The antibody covers a lysine-rich face of an archaeal DUF7718 domain-containing protein, a surface made of β-strands, an adjoining loop and the edge of a helix. Hydrophobic side chains lie among the positive charges.

Target sequence: MGMKEIYVKDLDLGHKRRLIKKLYKVKKSKEYPIGLKFCIQYLYQRNDEWLEIVRIDNYLHQNKPGTHIHLFNKEQVKREELTFKEAEIRAEETAEKIIGFLEGEKNGKD

Starting antibody Fv: VH: EVQLVQSGAEVKKPGSSVKVSCKASGGSLILKDFSWVRQAPGQGLEWMGGYMQTLNILNYAQKFQGRVTITADESTSTAYMELSSLRSEDTAVYYCARVEMVESELTGFIKFILDYWGQGTLVTVSS VL: DIQMTQSPSSLSASVGDRVTITCRASQSIDTDLNWYQQKPGKAPKLLIYDASTLQSGVPSRFSGSGSGTDFTLTISSLQPEDFATYYCQQELGLPFTFGQGTKLEIK

Structure prediction before any mutation:
């Protein structure tokens, strides 16, 4: 059919951080040349609410293939070719930078 | 040409640990994705776990969770499996096997196959 | 976890016989099914993947069929070197699982 689940993991990283990893088999095509469909979500808890800080997926977006990076409070998505493993690394690195700014915001006050 | 060469047979006492190695040799590619499979005397094949380094996925069968540790040294193309708190029922031949991804000619989906196997390592646990 | 059940557990046959071994999955696995052959004292050898695709170097007397939950390995004319134990294995998802095996013996 459309996709088959290989692996889904929801990891509590401690320190109000959470990583969700999803990997699926899909039919190889121009849209999915490797035959893998994935989503990586890095979450941070602020004021008892889980915020999606970074999401990296290769889902179709406006019928365009490729890997998309969605950042906290940004409407525009970035496009970059990443494997599932690279996406996990990139999501962690990017999320920690954003979390650092969010924590600095509280301390810095207008 | 690909050969997976495992470390030699071991005799262990109950309560101890064993660490088995598996190395790719010959003119082949580096061992990246692999599984560990065991077989007790006269019994069937039992998947213990695997490490798909290309995906950063480490997965253990529930039966072995907490006792098995699977690792790899990418620089030497060597896989390891460590089993702790050994019992007599852990007496078995332990195999490593390469996991490879191929494409289905019929459906276009990727498939995972265990296409090359090590020679096996006999671990005997006796009091 | 997906359980794989093979039938029969053992089978006696003569050279030249047609042999059929079955494998059932506890849930649909489409065609994500591999077959392995193991001779005494040896590591398993991949025979068939994707339910019906022969691995390179496997004789054409071996064939596989099925999809969903029910799968069959067939040896059309048994040869002396085919006496071994046969295992099915699902690879739909992790953890991978094997059937209990079918031992094929000389009659």
């Amino acid at each position: 059919m459309g996709m088959k689940e290989i692996y889904v993991k929801d990891l509590d990283l401690g320190h109000k951080r959470r990583l969700i990893k999803k990997l699926y088999k899909v039919k190889k095509s121009k849209e999915y040349p490797i035959g893998l469909k994935f989503c990586i979500q890095y979450l941070y808890q602020r004021n008892d609410e889980w915020l999606e800080i970074v999401r990296i997926d290769n889902y179709l977006h406006q019928n365009k293939p490729g890997t998309h990076i969605h950042l906290f409070n940004k409407e525009q998505v970035k496009r970059e070719e990443l494997t599932f493993k690279e996406a996990e690394i990139r999501a962690e690195e990017t999320a920690e930078k954003i979390i650092g700014f969010l924590e600095g915001e509280k301390n810095g006050k207008d | 040409e690909v050969q997976l060469v495992q470390s030699g047979a071991e005799v262990k006492k109950p309560g101890s640990s064993v660490k088995v190695s598996c190395k790719a040799s010959g003119g082949s590619l580096i061992l990246k994705d692999f599984s560990w499979v065991r077989q007790a005397p006269g019994q069937g094949l039992e998947w213990m776990g695997g490490y798909m380094q290309t995906l950063n996925i480490l997965n253990y069968a529930q039966k072995f969770q907490g006792r098995v540790t699977i690792t790899a040294d990418e620089s030497t193309s060597t896989a390891y499996m460590e089993l702790s708190s050994l019992r007599s029922e852990d007496t078995a031949v332990y195999y490593c096997a390469r996991v490879e991804m191929v494409e289905s000619e019929l459906t276009g989906f990727i498939k995972f196959i265990l296409d090359y196997w090590g020679q096996g390592t006999l671990v005997t646990v006796s009091s | 976890d997906i359980q794989m059940t093979q039938s029969p557990s053992s089978l006696s046959a003569s050279v030249g016989d047609r042999v059929t071994i079955t494998c059932r999955a506890s849930q649909s696995i489409d065609t994500d099914l591999n077959w392995y052959q193991q001779k005494p004292g040896k590591a398993p050898k991949l025979l068939i993947y994707d339910a019906s695709t022969l691995q390179s170097g496997v004789p054409s007397r071996f064939s596989g069929s099925g999809s969903g939950t029910d799968f069959t390995l067939t040896i059309s004319s048994l040869q002396p070197e085919d006496f071994a134990t046969y295992y099915c294995q699902q690879e739909l998802g992790l953890p991978f699982t094997f059937g209990q095996g079918t031992k094929l013996e000389i009659k």

All structures and changes in binding described here come from computation, and none has been measured. Antibody residues are marked HC (heavy chain) or LC (light chain) and numbered sequentially along each chain; unmarked residues belong to the target. Each variant is built on the current lead, the best design so far, and compared with it.

Problem: Should we worry that HC T54→Y with HC F109→L will harm binding?

Solution: Yes, binding is predicted to be far worse. HC T54 only grazes K85, but the HC F109 ring in CDR-H3 rests against K4, K25, V26 and K27. Leucine offers the lysines' hydrocarbon stems less surface, which may matter. The variant cannot be placed reliably on the target, so its contacts are unknown and neither replacement can be singled out.

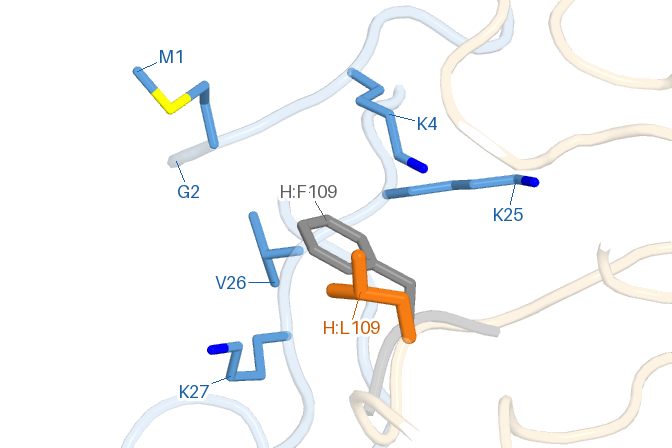
HC F109→L is overlaid on the earlier design's pose near K4, K25, V26 and K27, with the old side chain gray, the new one orange and target residues blue. The close-ups each come from a single predicted structure, whose polar contacts are dashed; a bond that most other predictions lack is treated as absent in the text.

Problem: How does HC T54→E with HC F112→P stack up against the current lead?

Solution: It is predicted to fall far behind, with no dependable pose. Glutamate might seem suited to nearby K85, but proline removes the ring that lies against I6 and K25 and constrains the CDR-H3 backbone, a plausible cost.

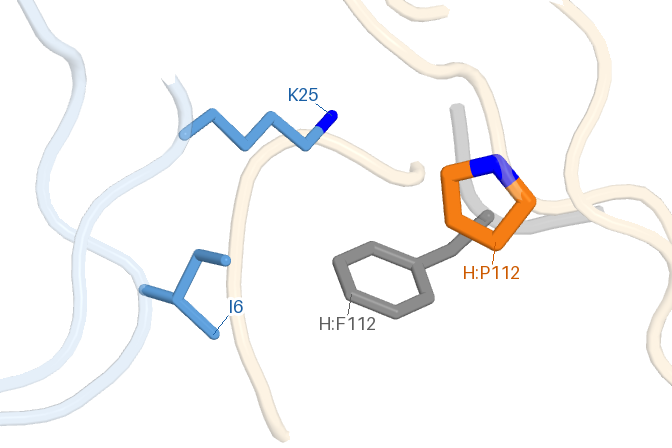
HC F112→P is shown with I6 and K25.

Problem: Do HC F109→M and HC F112→L make the antibody stickier?

Solution: No, it is predicted to be much less sticky, and its placement becomes uncertain. Both replacements stay hydrophobic but give up flat rings, suggesting that greasiness alone is not enough around K25.

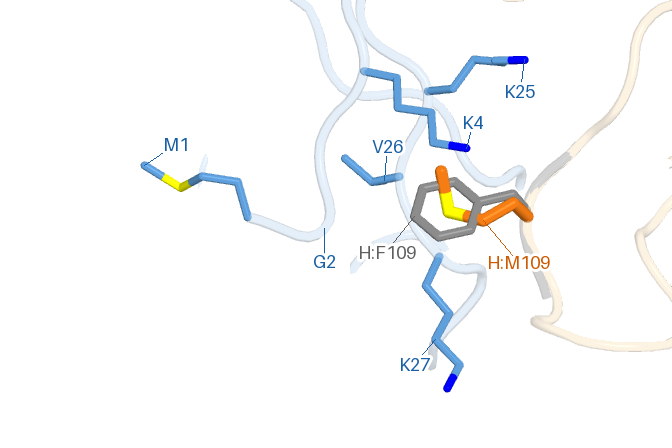
HC F109→M is shown with K4, K25, V26 and K27.

Problem: In which direction do HC L55→Y and LC L92→P push binding?

Solution: Upward, by prediction, and this variant becomes the current lead. HC L55 in CDR-H2 packs only against L23, whereas tyrosine also reaches L36 and F84. LC P92 gives up the leucine's contact with K4 and just brushes E5, I6 and K25, while LC E91 loses a backbone hydrogen bond to K25. Fuller coverage of the hydrophobic patch probably outweighs these losses, though the replacements are not tested separately.

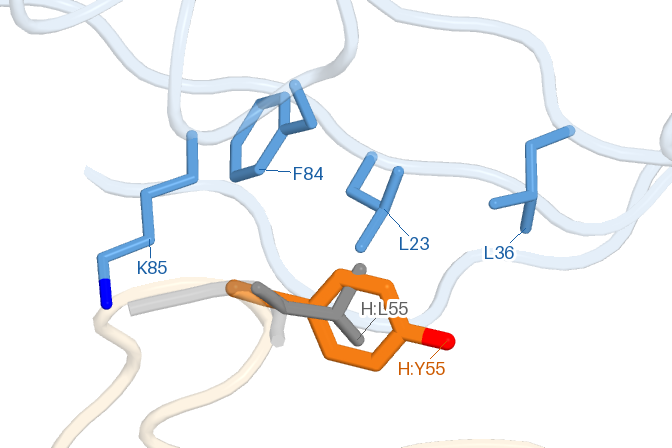
HC L55→Y is shown with L23, L36, F84 and K85.

Problem: Are HC I57→L and HC G108→V deleterious to binding?

Solution: Yes, severely so in the prediction, which finds no trustworthy pose. In the lead, HC I57 sits against Y7 and F84, and HC G108 makes a backbone-to-backbone hydrogen bond with K28. Leucine branches differently from isoleucine, and valine may crowd a loop that approaches the target closely.

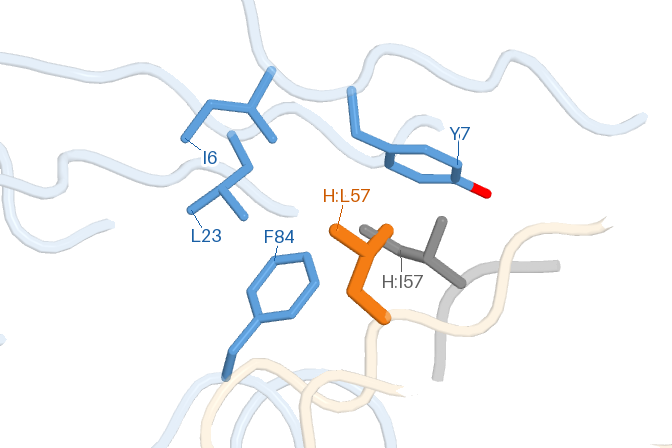
HC I57→L is shown with I6, Y7, L23 and F84.

Problem: Which way does binding move with HC K111→D and LC P92→Y?

Solution: Predicted binding moves sharply downward, leaving no clear pose. HC K111 lies near the like-charged K4, so aspartate looks helpful on paper. However, tyrosine adds bulk and frees the backbone where LC P92 barely meets the target. That could mask any benefit of reversing the charge.

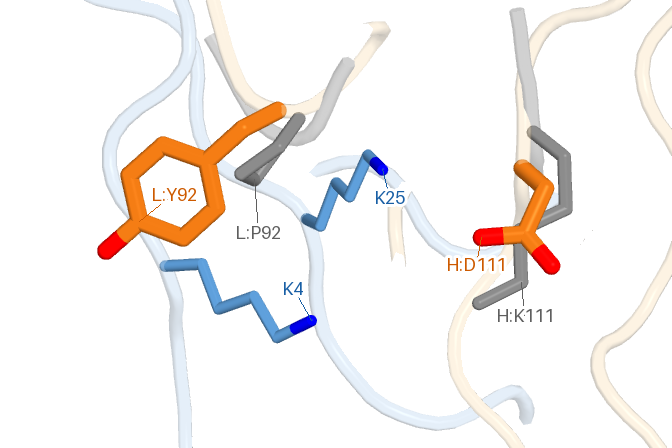
LC P92→Y and HC K111→D are shown with K4 and K25.

Problem: Is there reason to fear that HC Y55→F with HC L58→V will hurt binding?

Solution: No, binding is predicted to improve, and the variant takes over as the current lead. Phenylalanine keeps the contacts with L23, L36 and F84, and shedding a hydroxyl may suit this nonpolar patch. HC V58, like the leucine before it, only skims Y7. Packing is lost between HC I57 and F84, HC I110 and K25, and LC D30 and K4, so the contacts alone do not explain the gain.

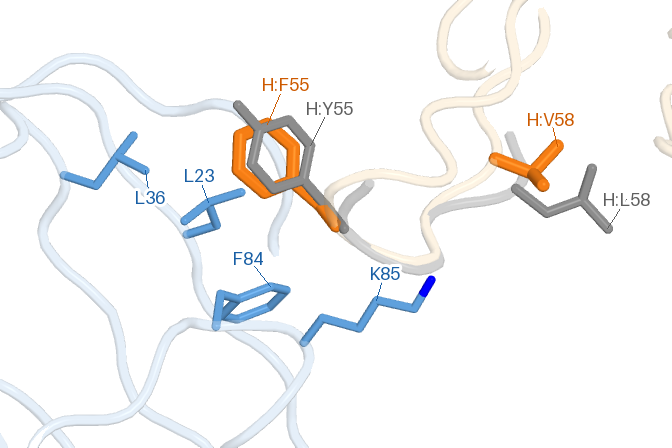
HC Y55→F and HC L58→V are shown with L23, L36, F84 and K85.

Problem: How does HC F109→E with LC P92→D compare with the current lead?

Solution: It trails badly in the prediction and has no settled pose. Acids might seem natural partners for lysines, but glutamate cannot reproduce the broad packing of HC F109. Aspartate also displaces LC P92, whose backbone in the current lead accepts a hydrogen bond from K25. Charge apparently does not make up for shape here.

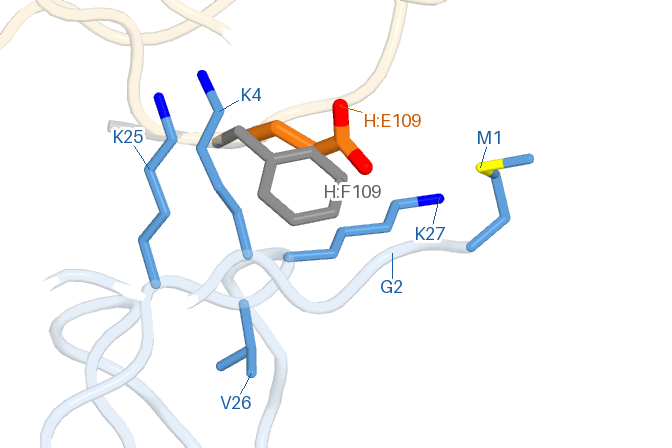
HC F109→E is shown with K4, K25, V26 and K27.

Problem: Do HC V58→P and LC P92→H help the antibody stick?

Solution: No, predicted binding is much weaker, and the complex cannot be modelled with confidence. HC V58 has little target contact, but proline could distort CDR-H2 beside HC I57. Histidine, meanwhile, removes the ring that may hold the LC P92 backbone toward K25.

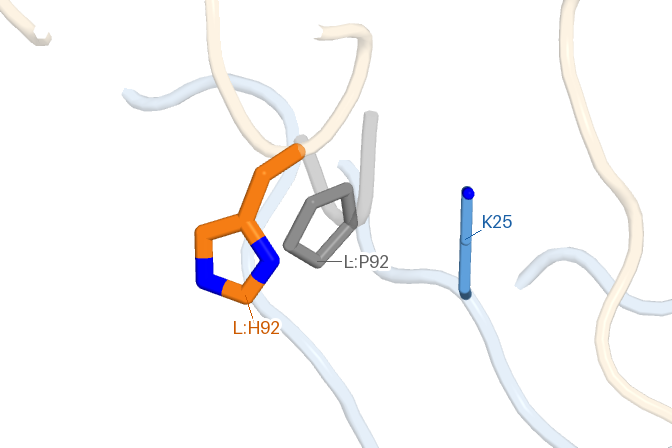
LC P92→H is shown with K25.

Problem: Where do HC I30→S and LC F96→W push binding?

Solution: Nowhere much; predicted binding stays about level, and the lead is unchanged. Neither position, in CDR-H1 and CDR-L3 respectively, holds a steady target contact before or after, which probably explains the tolerance.

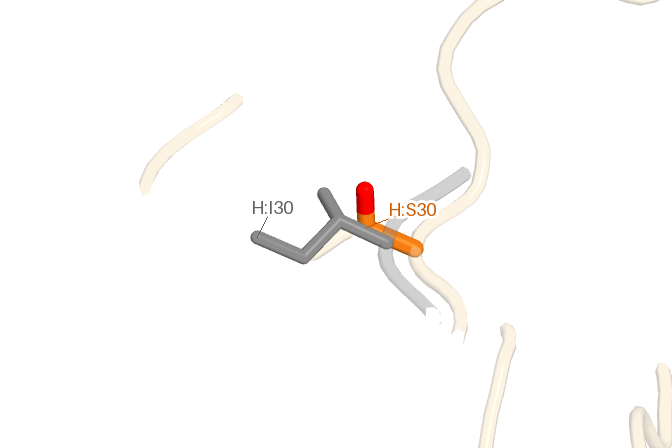
HC I30→S is shown, with no target residue close enough to be drawn.

Problem: Are HC F112→Y and LC D30→E detrimental to binding?

Solution: Yes, binding is predicted to worsen. LC E30 preserves the aspartate's salt bridge with K4, but HC Y112 only grazes I6 and K25, where phenylalanine packs against I6. The added hydroxyl may fit poorly there, although the longer acid could also contribute.

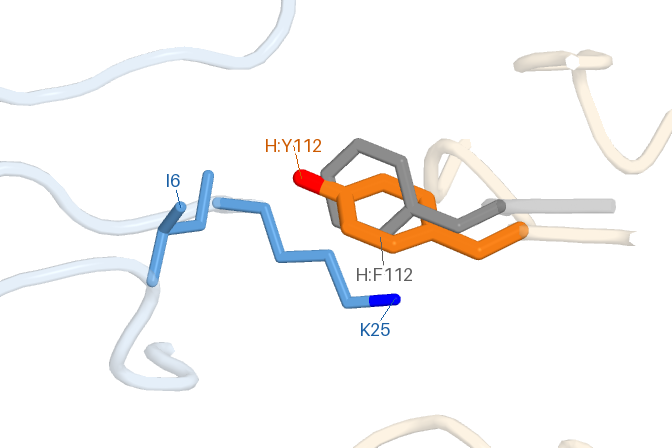
HC F112→Y is shown with I6 and K25.

Problem: Which direction does binding take with HC I110→F and LC D32→H?

Solution: It drops steeply in the prediction, and no reliable pose emerges. HC I110 packs against L36 and makes a backbone hydrogen bond to K25, an arrangement a rigid ring might disturb. Histidine also removes the negative charge that pairs LC D32 with K4.

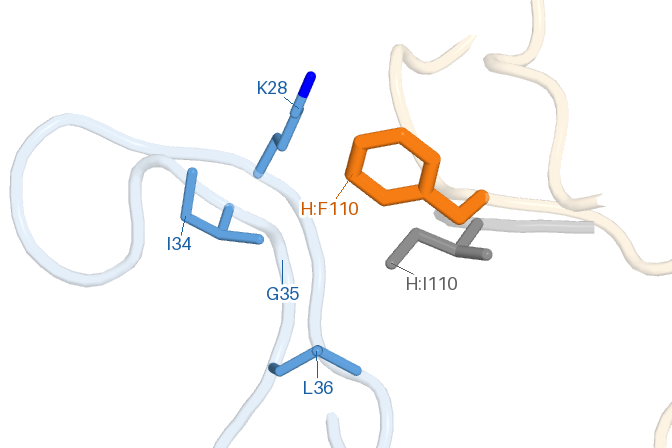
HC I110→F is overlaid on the earlier design's pose near K28, I34 and L36.

Problem: Should we worry about HC N59→D together with HC I110→M?

Solution: No, the pair is predicted to enhance binding and becomes the current lead. HC N59 only brushes I6, Y7 and K9, whereas aspartate, similar in size, forms a salt bridge with K9. Flexible HC M110 retains the L36 packing and the backbone bond to K25. LC D30 also regains packing against K4, and LC L94 gains a backbone hydrogen bond with I6. The salt bridge is a likely contributor, but its share is not isolated.

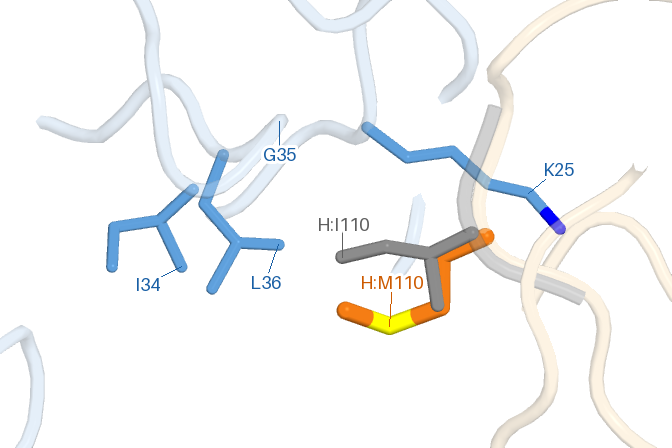
HC I110→M is shown with K25, I34 and L36.

Problem: How does HC F109→L with LC P92→R measure up to the current lead?

Solution: It is predicted to land far behind, without a credible pose. Leucine again removes the ring lying against K4, K25, V26 and K27, and arginine brings positive charge to a position that hydrogen-bonds with K25. Either could be costly.

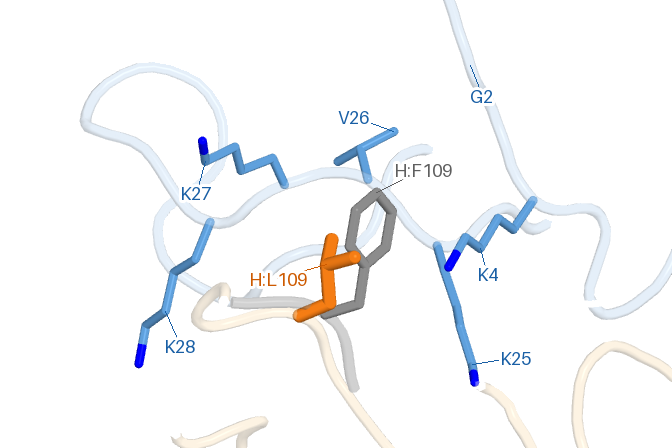
HC F109→L is shown with K4, K25, V26 and K27.

Problem: Do HC N56→E and LC E91→W give a stickier antibody?

Solution: No, the modelled grip is far weaker and the pose uncertain. HC N56 makes a backbone hydrogen bond to K21, rests against K85 and hydrogen-bonds with E88, which glutamate would probably repel. Tryptophan, for its part, cannot replace the salt bridge between LC E91 and K25.

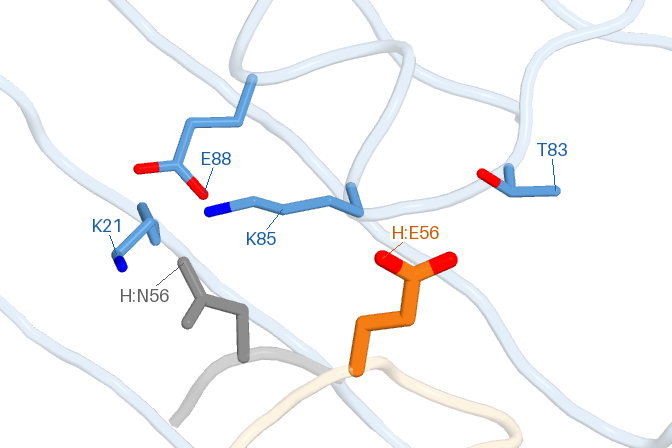
HC N56→E is shown with K21, K85 and E88.

Problem: In which direction do HC F55→M and HC G108→S shift binding?

Solution: The predicted shift is strongly downward. Methionine keeps L23 but loses L36 and F84. Serine retains the backbone bond with K28 and adds contact with K27. Elsewhere, new packing appears against F84, Y7 and K28, but HC M110 leaves L36, HC E103 stops packing against K28, and LC P92 loses its bond to K25. Poorer filling of the hydrophobic patch is a plausible cause, though serine may also shift CDR-H3.

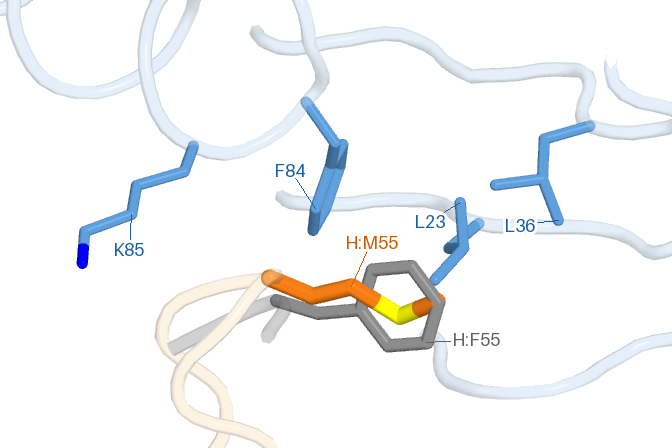
HC F55→M is shown with L23, L36, F84 and K85.

Problem: Are HC F55→L and LC G93→T harmful to binding?

Solution: Yes, a large loss is predicted. Leucine, like methionine, reaches only L23. LC T93 hydrogen-bonds to the backbone of E5, which glycine barely contacts, and some packing is gained against F84, Y7 and G2. Yet HC F109 loses K4, HC M110 loses L36, and the bond from LC P92 to K25 disappears. The recurring pattern suggests that an aromatic ring at HC 55 helps seat the wider interface.

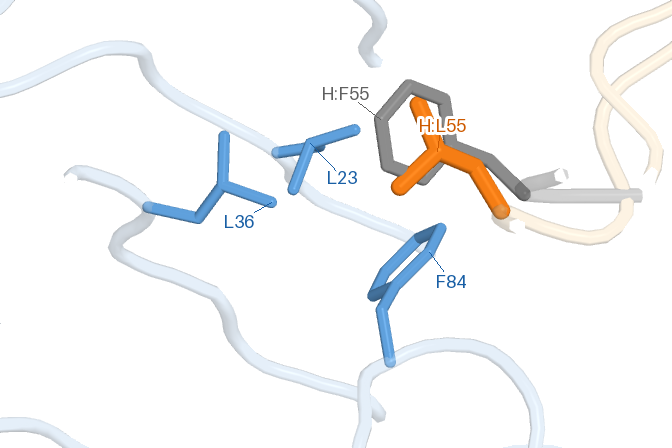
HC F55→L is shown with L23, L36 and F84.

The best design overall carries HC L55→F (by way of tyrosine), HC L58→V, HC N59→D, HC I110→M and LC L92→P. It is predicted to bind far better than the starting antibody, with a confidently modelled interface.

Final antibody Fv: VH: EVQLVQSGAEVKKPGSSVKVSCKASGGSLILKDFSWVRQAPGQGLEWMGGYMQTFNIVDYAQKFQGRVTITADESTSTAYMELSSLRSEDTAVYYCARVEMVESELTGFMKFILDYWGQGTLVTVSS VL: DIQMTQSPSSLSASVGDRVTITCRASQSIDTDLNWYQQKPGKAPKLLIYDASTLQSGVPSRFSGSGSGTDFTLTISSLQPEDFATYYCQQEPGLPFTFGQGTKLEIK

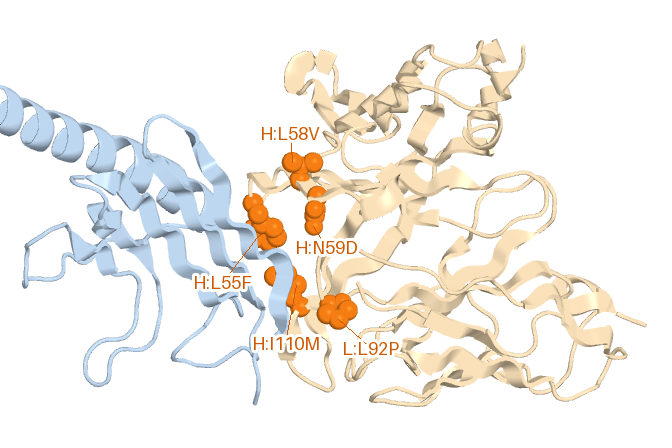
The final complex shows the target in pale blue, the antibody in pale orange and the side chains that differ from the start as orange spheres.

For this target, the predictions favor aromatic rings at key packing sites, with acids positioned to meet the lysines. HC 55 does best as phenylalanine spanning L23, L36 and F84. HC F109 lies across K4, K25, V26 and K27, and HC F112 rests on I6. Aliphatic side chains complete the packing, with HC I57 on Y7 and HC M110 on L36.

The favored charge pairs are LC D30 and LC D32 with K4, LC E91 with K25, HC E103 with K28, and HC D59 with K9. A neutral amide at HC N56 suits E88, while HC G108 and LC P92 present their backbones to K28 and K25.

The predictions argue against giving up the rings at HC 55, HC 109 and HC 112, adding a hydroxyl at HC 112, replacing LC P92 or the lysine-paired acids with bulky residues, and adding acids merely because lysines are close. Since every variant changes two positions, these preferences are inferred from pairs of replacements.